Tuning an antibody against ribosomal protein bS6

The starting design was an antibody Fv modelled against bS6, a protein of the bacterial small ribosomal subunit.

Target sequence: MTKRRKKLKNYEVLTVFKASLDADEIDKNLSKIEENVNKFEGKIVKVEKIGRKKLAYDIQKFSDGYFVNQIVALPAEKVKEFRRMLKLNDNILRIMLLDITEKAAV

Starting design: VH: QVQLQQSGPGLVKPSQTLSLTCAISGDSILKGFPTLNWIRQSPSRGLEWLGRILSILIDRNDYALSVKSRITINPDTSKNQFSLQLNSVTPEDTAVYYCARILFDIDEFDSIWGQGTLVTVSS VL: DIQMTQSPSSLSASVGDRVTITCRASQTIDEFLAWYQQKPGKAPKLLIYAADNLESGVPSRFSGSGSGTDFTLTISSLQPEDFATYYCQQYGGYFTFGQGTKVEIK

Predicted starting complex, target first:
């Protein structure tokens, strides 16, 4: 039996965490995201902790946030559930998710 | 109130570089999650997204494949501006060019456009 | 690229008529669709985002519906100031626009 090849799409996911989280709390949140991505039969391709930055507008009374950028490979049919999982995370102030599959990886 | 004001020449000769600037008032381009975009409109192609600064904070730009080899979009944070450069233009690049600040995430979307600049590519 | 197809290309209607414009995506974009109004010589103006959320300051006669691939903009009672061209735009991937629908008042 040959293993069935999954068609994965690449997503860039920019998340802004509450500035009140410490380094350990950030790492726990990133580990949970990775755990769910693996459960969706995807993979984390890249993680970049950008750090604390000022927000364009206050969000939930936060004037700054902790920025993390990730490249995530997921089956297209799992993206809506992944977005829902991120949206339900109370530690995340903002999420931008883009399908970047058609763009050459840069 | 955020407003976008465009400037740049309206006539460019073939093979030269099209160069436009977008000035933002009412907010800083350094504060941002909003993306900074260029979009053009012509009768033959309609509205066509050209590219964006995805975030100044992470030094990431995205460009449409159709123009990727010829386009550059740069911020000028000291002037609260961002620019478009499109190299090696032909008459097919004749269009009205718009800058736009577009915020999008899973819960929000907002879109604020400049006034538009007609650029004609002609000898 | 995700292709957006609008229908009809143009229509004529009387003041007070109900007007319906459709937009179809070449692949699912979930609810990530915006509608714009453009008057001659002006930039597009945002009307609706996330398929069915009315932008602040837009009259309530405008409404949107749909998800996945099929979307609809409705003007419940056409007014003289609604004479314009309407565009859909997806933001599930790199932005693409429909070809437009010109609304002419009889």
């Amino acid at each position: 039996m040959t293993k069935r090849r999954k068609k994965l799409k690449n997503y860039e996911v920019l998340t802004v965490f509450k500035a009140s989280l410490d380094a350990d709390e950030i790492d726990k949140n990133l580990s949970k995201i990775e755990e769910n991505v693996n459960k969706f039969e995807g993979k984390i391709v890249k993680v970049e902790k950008i750090g604390r930055k000022k927000l364009a507008y206050d969000i939930q009374k936060f004037s700054d946030g902790y920025f993390v950028n990730q490249i995530v490979a997921l089956p297209a049919e799992k993206v809506k559930e992944f977005r829902r999982m991120l949206k339900l995370n109370d530690n995340i102030l903002r999420i931008m998710l883009l399908d970047i599959t058609e763009k050459a990886a840069v | 109130q955020v407003q976008l004001q465009q400037s740049g020449p309206g006539l460019v000769k073939p093979s030269q570089t099209l160069s436009l600037t977008c000035a933002i008032s009412g907010d800083s381009i350094l504060k941002g999650f909003p993306t900074l975009n260029w979009i053009r409109q012509s009768p033959s192609r309609g509205l066509e997204w050209l590219g964006r600064i995805l975030s100044i904070l992470i030094d990431r730009n995205d460009y449409a494949l159709s123009v990727k080899s010829r386009i550059t979009i740069n911020p000028d944070t000291s002037k609260n501006q961002f620019s478009l450069q499109l190299n090696s233009v032909t008459p097919e690049d004749t269009a009205v060019y718009y800058c736009a600040r577009i915020l999008f995430d899973i819960d929000e979307f907002d879109s604020i456009w400049g006034q538009g600049t007609l650029v004609t590519v002609s000898s | 690229d995700i292709q957006m197809t609008q229908s009809p290309s143009s229509l004529s209607a009387s003041v007070g008529d109900r007007v319906t414009i459709t937009c179809r995506a070449s692949q699912t974009i979930d609810e990530f669709l915006a509608w714009y109004q453009q008057k001659p010589g002006k930039a597009p103006k945002l009307l609706i985002y996330a398929a069915d959320n009315l932008e602040s300051g837009v009259p309530s006669r405008f409404s949107g519906s749909g998800s996945g691939t099929d979307f609809t903009l409705t003007i419940s009672s056409l007014q003289p100031e609604d004479f314009a061209t309407y565009y859909c735009q997806q933001y599930g991937g790199y932005f693409t626009f429909g070809q437009g629908t010109k609304v002419e008042i009889k």

Antibody residues are marked HC (heavy chain) or LC (light chain), unmarked residues belong to the target, and numbering runs sequentially along each chain. All structures here were predicted by computer, and each outcome was calculated from the modelled interface rather than measured.

At the start, HC F33, HC L54 and HC F104 covered a hydrophobic stretch of the target's strands around M96. HC I106 made a backbone hydrogen bond with I95, while its acidic neighbours paired with K87 and R94. LC D30 and LC F32 met R83 on a target helix.

Trial 1. The mutations were HC P to S at position 34, F to P at 104 and E to H at 108, plus LC G to D at 92. HC F104 had covered M96 and L98, HC E108 had paired with R94, and the others had made only glancing contacts. Computed binding held level, so the starting design remained the running best. LC D92 gained a salt bridge to R83 and HC H108 met Y57 and R94, but the pose shifted and HC P104 no longer reached L98. Gains and losses may have cancelled.

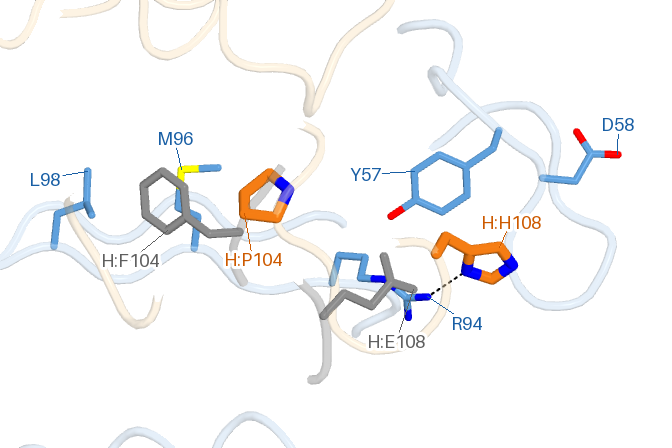
HC F to P at 104 and E to H at 108 near Y57, R94 and M96, with old side chains gray, new ones orange and target residues blue. The close-ups each come from a single predicted structure, whose polar contacts are dashed; the text counts only contacts that most of the models share.

Trial 2. This trial combined HC F to V at position 33, HC T to N at 35 and LC Y to H at 94. HC F33 had nestled among V16, F67, R94, I95 and M96, HC T35 had grazed M96, and LC Y94 had rested on I100 and K103. Predicted affinity fell sharply. The variant could not be placed reliably, so its contacts were unknown, though valine may have been too small to fill the phenylalanine's space.

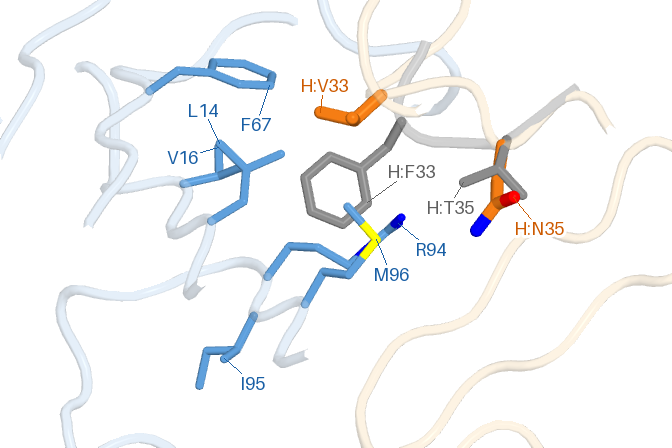
HC F to V at 33 and T to N at 35, laid onto the earlier pose near V16, F67 and M96.

Trial 3. The HC took L to W at position 36, which had no lasting target contact, and F to L at 104, which lay against M96 and L98. The calculation showed no real preference, and the running best stood. HC W36 stayed out of the interface and HC L104 kept both partners, suggesting that this patch did not require an aromatic ring.

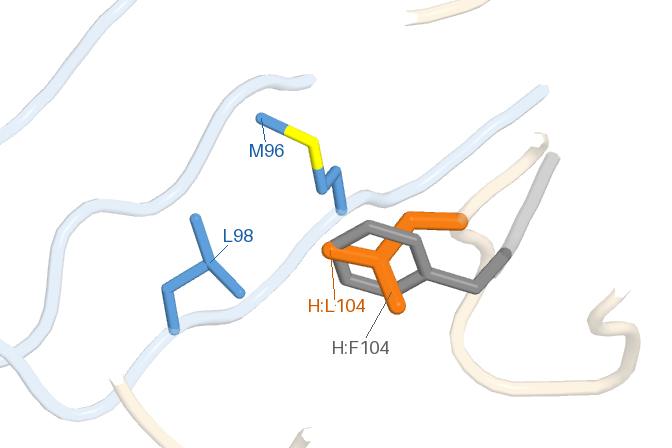
HC F to L at 104 beside M96 and L98.

Trial 4. Next came HC L to I at position 54, HC F to M at 104 and LC G to L at 93. Both HC residues had touched M96 and L98, and the glycine had brushed D99. Computed binding went down. No dependable pose emerged, so contacts could not explain the drop.

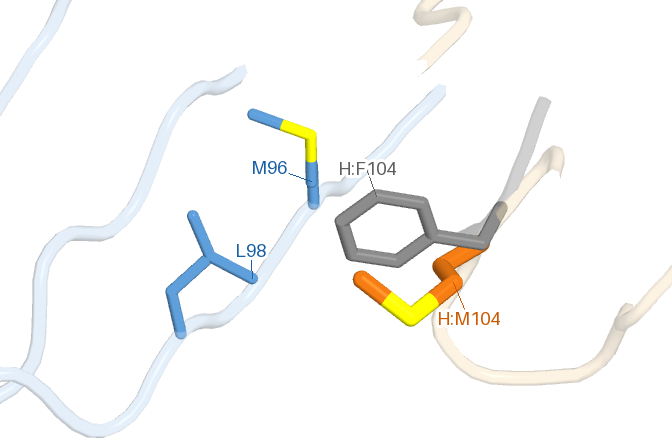
HC F to M at 104 beside M96 and L98.

Trial 5. The HC mutations were K to S at position 31, F to M at 33 and L to P at 57. The old residues had touched, respectively, A56, the patch around M96, and K53 with F67. Predicted affinity stayed about the same, and nothing was carried forward. HC S31 kept A56, HC M33 held only R94, and HC P57 lay against I50 and K53. The proline's new packing perhaps offset the thinner contact elsewhere.

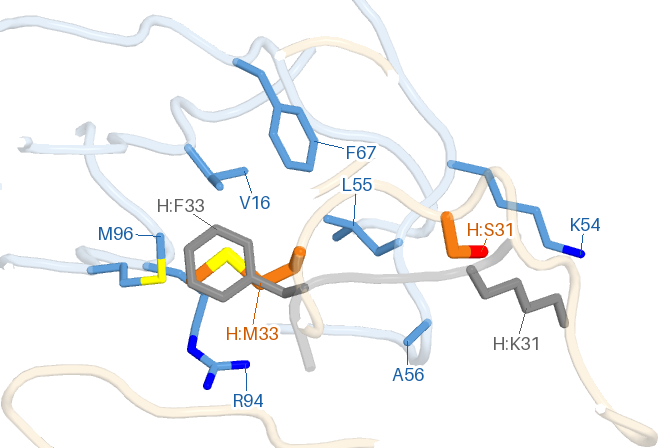
HC F to M at 33 and K to S at 31 near A56, F67 and R94.

Trial 6. HC G to S at position 32 and I to L at 106 came with LC D to F at 30 and G to L at 92. The glycines had only skimmed the target, HC I106 had touched R83, K87 and I95, and LC D30 had paired with R83. Computed binding went up substantially, making this the running best. HC L106 preserved the isoleucine's contacts, HC S32 reached F67, LC F30 met V79, and LC L92 formed a backbone hydrogen bond with D99. Filling underused space probably helped, though no mutation could be credited alone.

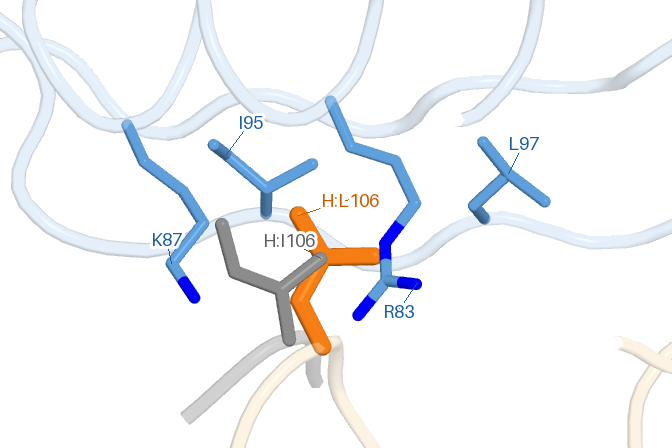
HC I to L at 106 among R83, K87, I95 and L97.

Trial 7. The HC received F to M at position 33, L to P at 57 and E to Y at 108. In the running best, the phenylalanine had touched V16 and R94, the leucine had grazed K53 and K54, and the glutamate had paired with R94. The calculation favored the variant, which became the running best. HC M33 contacted L14, F67 and R94, HC P57 met I50 and K53, and LC F32 gained L97, while HC Y108 merely brushed Y57. Added packing may have outweighed the lost R94 salt bridge. The same methionine and proline had brought no net gain in trial 5, so context appeared to matter.

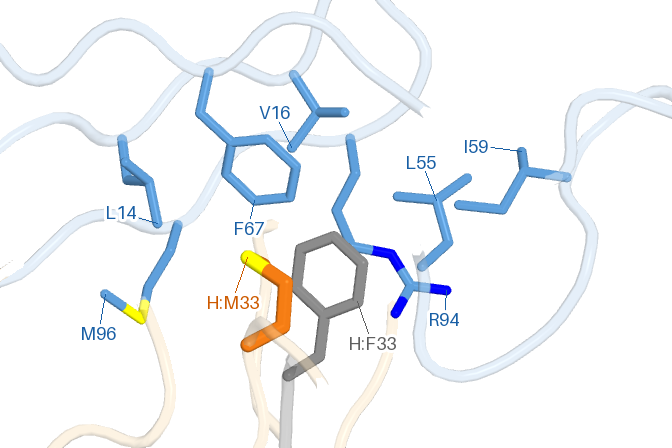
HC F to M at 33 near L14, V16, F67 and R94.

Trial 8. This variant carried HC I to V at position 58, L to S at 106 and Y to T at 108. The isoleucine had touched L14 and I50, the leucine had sat among R83, K87, I95 and L97, and the tyrosine had skimmed Y57. Predicted affinity fell. HC V58 moved to N69, HC T108 stayed peripheral, and HC S106 kept only faint contacts, without the I95 backbone bond. Shrinking that well-seated leucine was the likeliest cost.

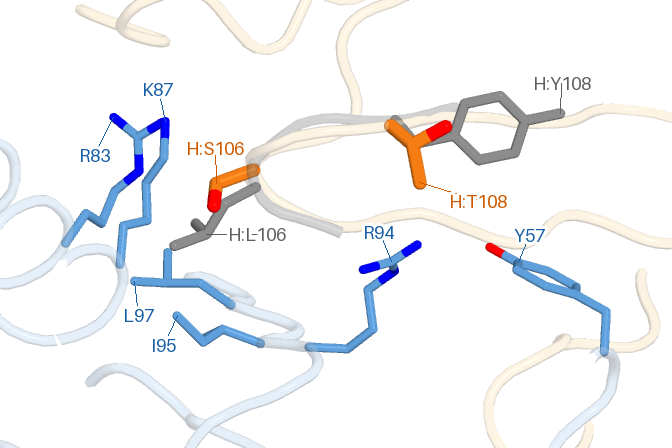
HC L to S at 106 and Y to T at 108 near Y57, R83, K87 and I95.

Trial 9. The LC took F to Y at position 30, which had touched V79, and F to E at 32, which had rested on R83 and L97. The pair was strongly disfavored by the calculation. LC Y30 kept V79 and hydrogen-bonded to the A76 backbone. LC E32 formed a salt bridge with R83 but lost L97, and LC E31 lost its own bridge to R83. The design seemingly gave up hydrophobic contact just to relocate a charge pair.

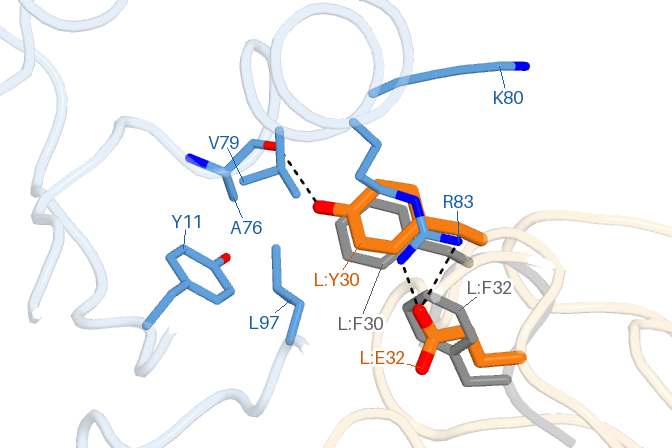
LC F to Y at 30 and F to E at 32 near A76, V79, R83 and L97.

Trial 10. The mutations were HC P to Y at position 57, HC L to F at 106 and LC Q to D at 27. The proline had touched I50 and K53, the leucine had occupied its site beside I95, and the glutamine had hydrogen-bonded to K9 and D99. Computed binding went down steeply. HC Y57 kept only K53, and LC D27 paired with K9. HC F106 reached L86 but lost K87 and the I95 backbone bond, while LC F32 came away from R83 and L97. The larger ring may have crowded the site.

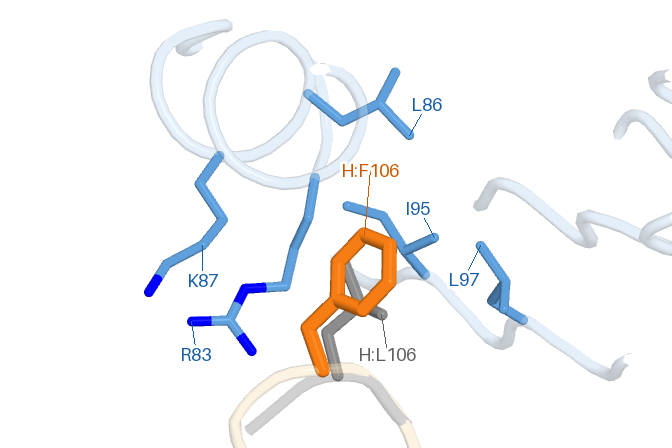
HC L to F at 106 among R83, L86, K87, I95 and L97.

Trial 11. HC L to F at position 106 was now paired with LC F to R at 32, both old residues having touched R83 and L97. The calculation disfavored this combination. HC F106 again lacked K87 and the I95 backbone bond, and LC R32 traded packing for a hydrogen bond to the L97 backbone. The repeat suggested a poor fit for phenylalanine at HC 106, although neither trial isolated it.

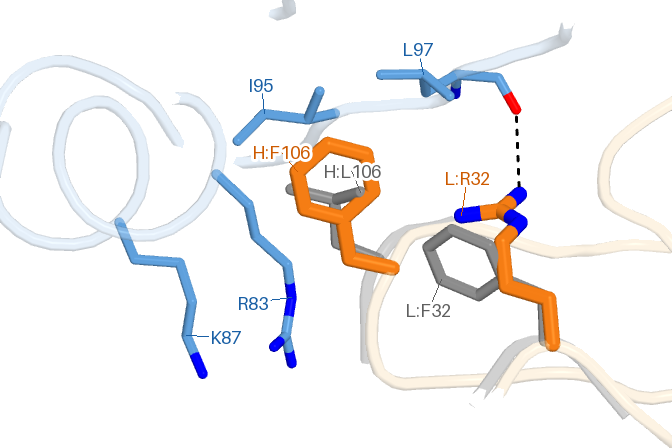
HC L to F at 106 and LC F to R at 32 near R83, I95 and L97.

Trial 12. The HC took I to A at position 56, which had no persistent contact, and P to G at 57, which lay against I50 and K53. Predicted affinity was essentially unchanged, and the running best stayed. HC G57 made a backbone hydrogen bond to K53, possibly compensating for the lost packing.

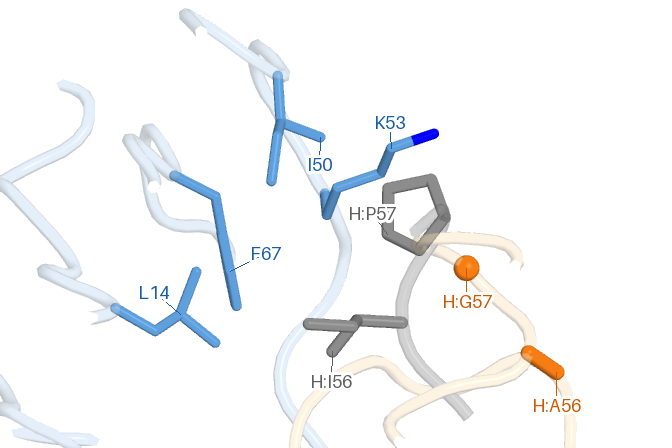
HC P to G at 57 and I to A at 56 near I50 and K53.

Trial 13. HC S to R at position 32 accompanied LC L to W at 92. The serine had touched F67 and bonded to the K54 backbone, and the leucine had engaged D99. A large fall in predicted affinity followed. LC W92 added Y11, V79 and L97, but LC F32 lost L97, and HC R32 sat close to the positively charged K53. Repulsion or crowding may have outweighed the extra contact.

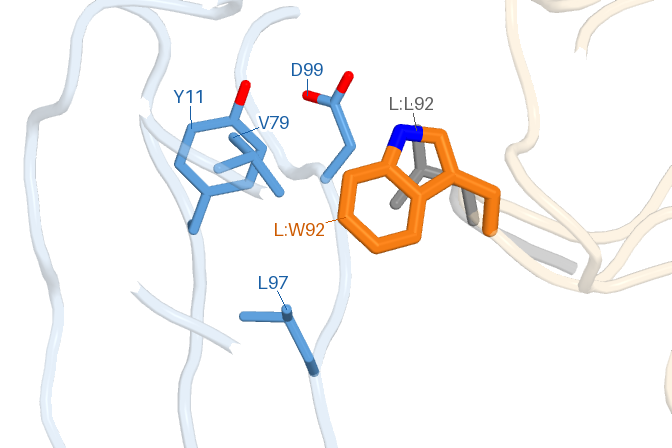
LC L to W at 92 among Y11, V79, L97 and D99.

Trial 14. HC D to N at position 107 came with LC Q to M at 27, F to I at 30 and L to D at 92. The aspartate had paired with K87, the glutamine had bonded to K9 and D99, the phenylalanine had covered V79, and the leucine had met D99. Computed binding went far down. HC N107 touched K87 without a salt bridge, LC M27 disengaged, and LC I30 shifted to R83. LC D92 paired with R83 but lay near the acidic D99. Lost interactions and like-charge repulsion plausibly added up.

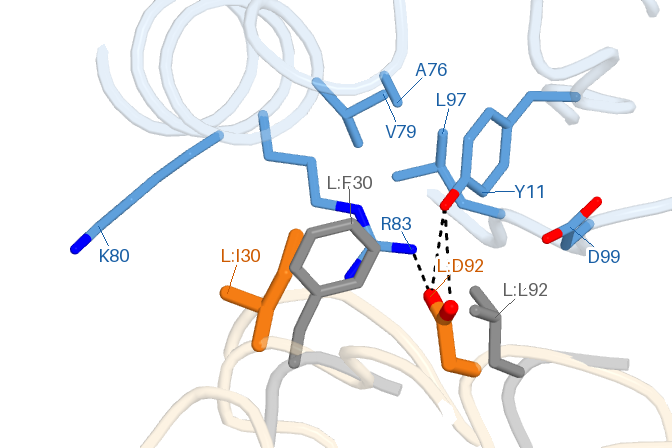
LC L to D at 92 and F to I at 30 near V79, R83 and D99.

Trial 15. The HC mutations were P to I at position 34, which had touched A56, and I to L at 58, which had touched L14 and I50. Predicted affinity rose, giving a new running best. HC I34 kept A56, while HC L58 had no stable contact. Elsewhere, HC M33 gained M96 and LC L92 gained L97, so the benefit may have come indirectly, as other residues settled against the strands.

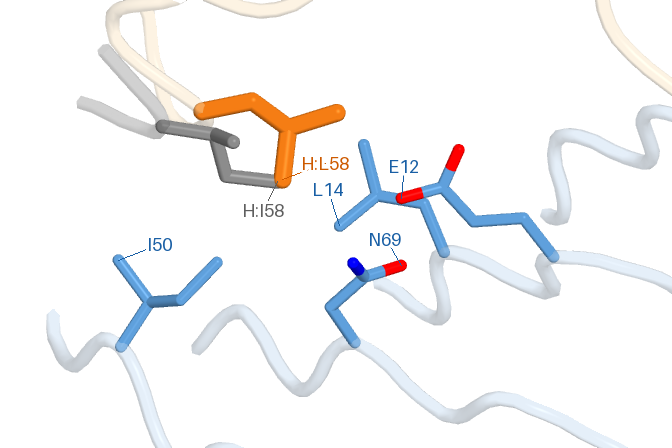
HC I to L at 58 near E12, L14, I50 and N69.

The overall best design carried the mutations of trials 6, 7 and 15. Its computed binding was far above that of the start, and its interface was predicted with confidence.

Final design: VH: QVQLQQSGPGLVKPSQTLSLTCAISGDSILKSMITLNWIRQSPSRGLEWLGRILSIPLDRNDYALSVKSRITINPDTSKNQFSLQLNSVTPEDTAVYYCARILFDLDYFDSIWGQGTLVTVSS VL: DIQMTQSPSSLSASVGDRVTITCRASQTIFEFLAWYQQKPGKAPKLLIYAADNLESGVPSRFSGSGSGTDFTLTISSLQPEDFATYYCQQYLGYFTFGQGTKVEIK

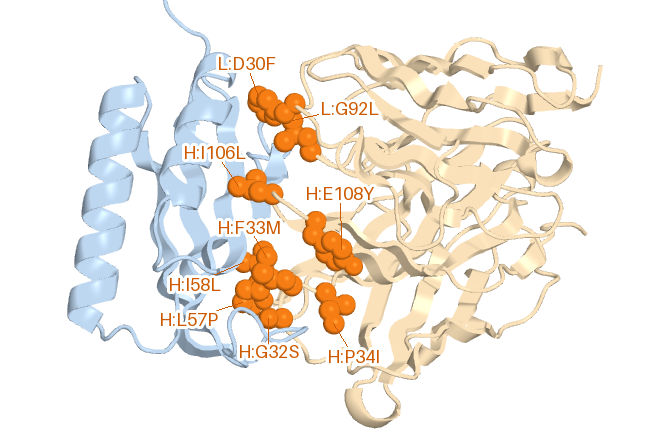
The final complex, with the target pale blue, the antibody pale orange and side chains that differ from the start as orange spheres.

The predictions favored hydrophobic cover over the target's strands, supported by backbone hydrogen bonds. HC 106 suited a medium aliphatic residue, leucine or isoleucine, that kept the bond to I95. The best design also placed methionine at HC 33 against L14, F67 and M96, phenylalanines at LC 30 and 32 against V79 and L97, and leucine at LC 92 beside L97 and D99. At HC 104, either phenylalanine or leucine could cover M96 and L98.

Around that core, the predictions favored a small polar residue at HC 32 and complementary charges: HC D105 with R94, HC D107 with K87, LC E31 with R83 and HC R60 with E12. They disfavored variants with serine or phenylalanine at HC 106, valine at HC 33, a charge at LC 32, arginine beside K53, or tryptophan or aspartate in place of LC L92. Because mutations always came in groups, each of these preferences remained an inference.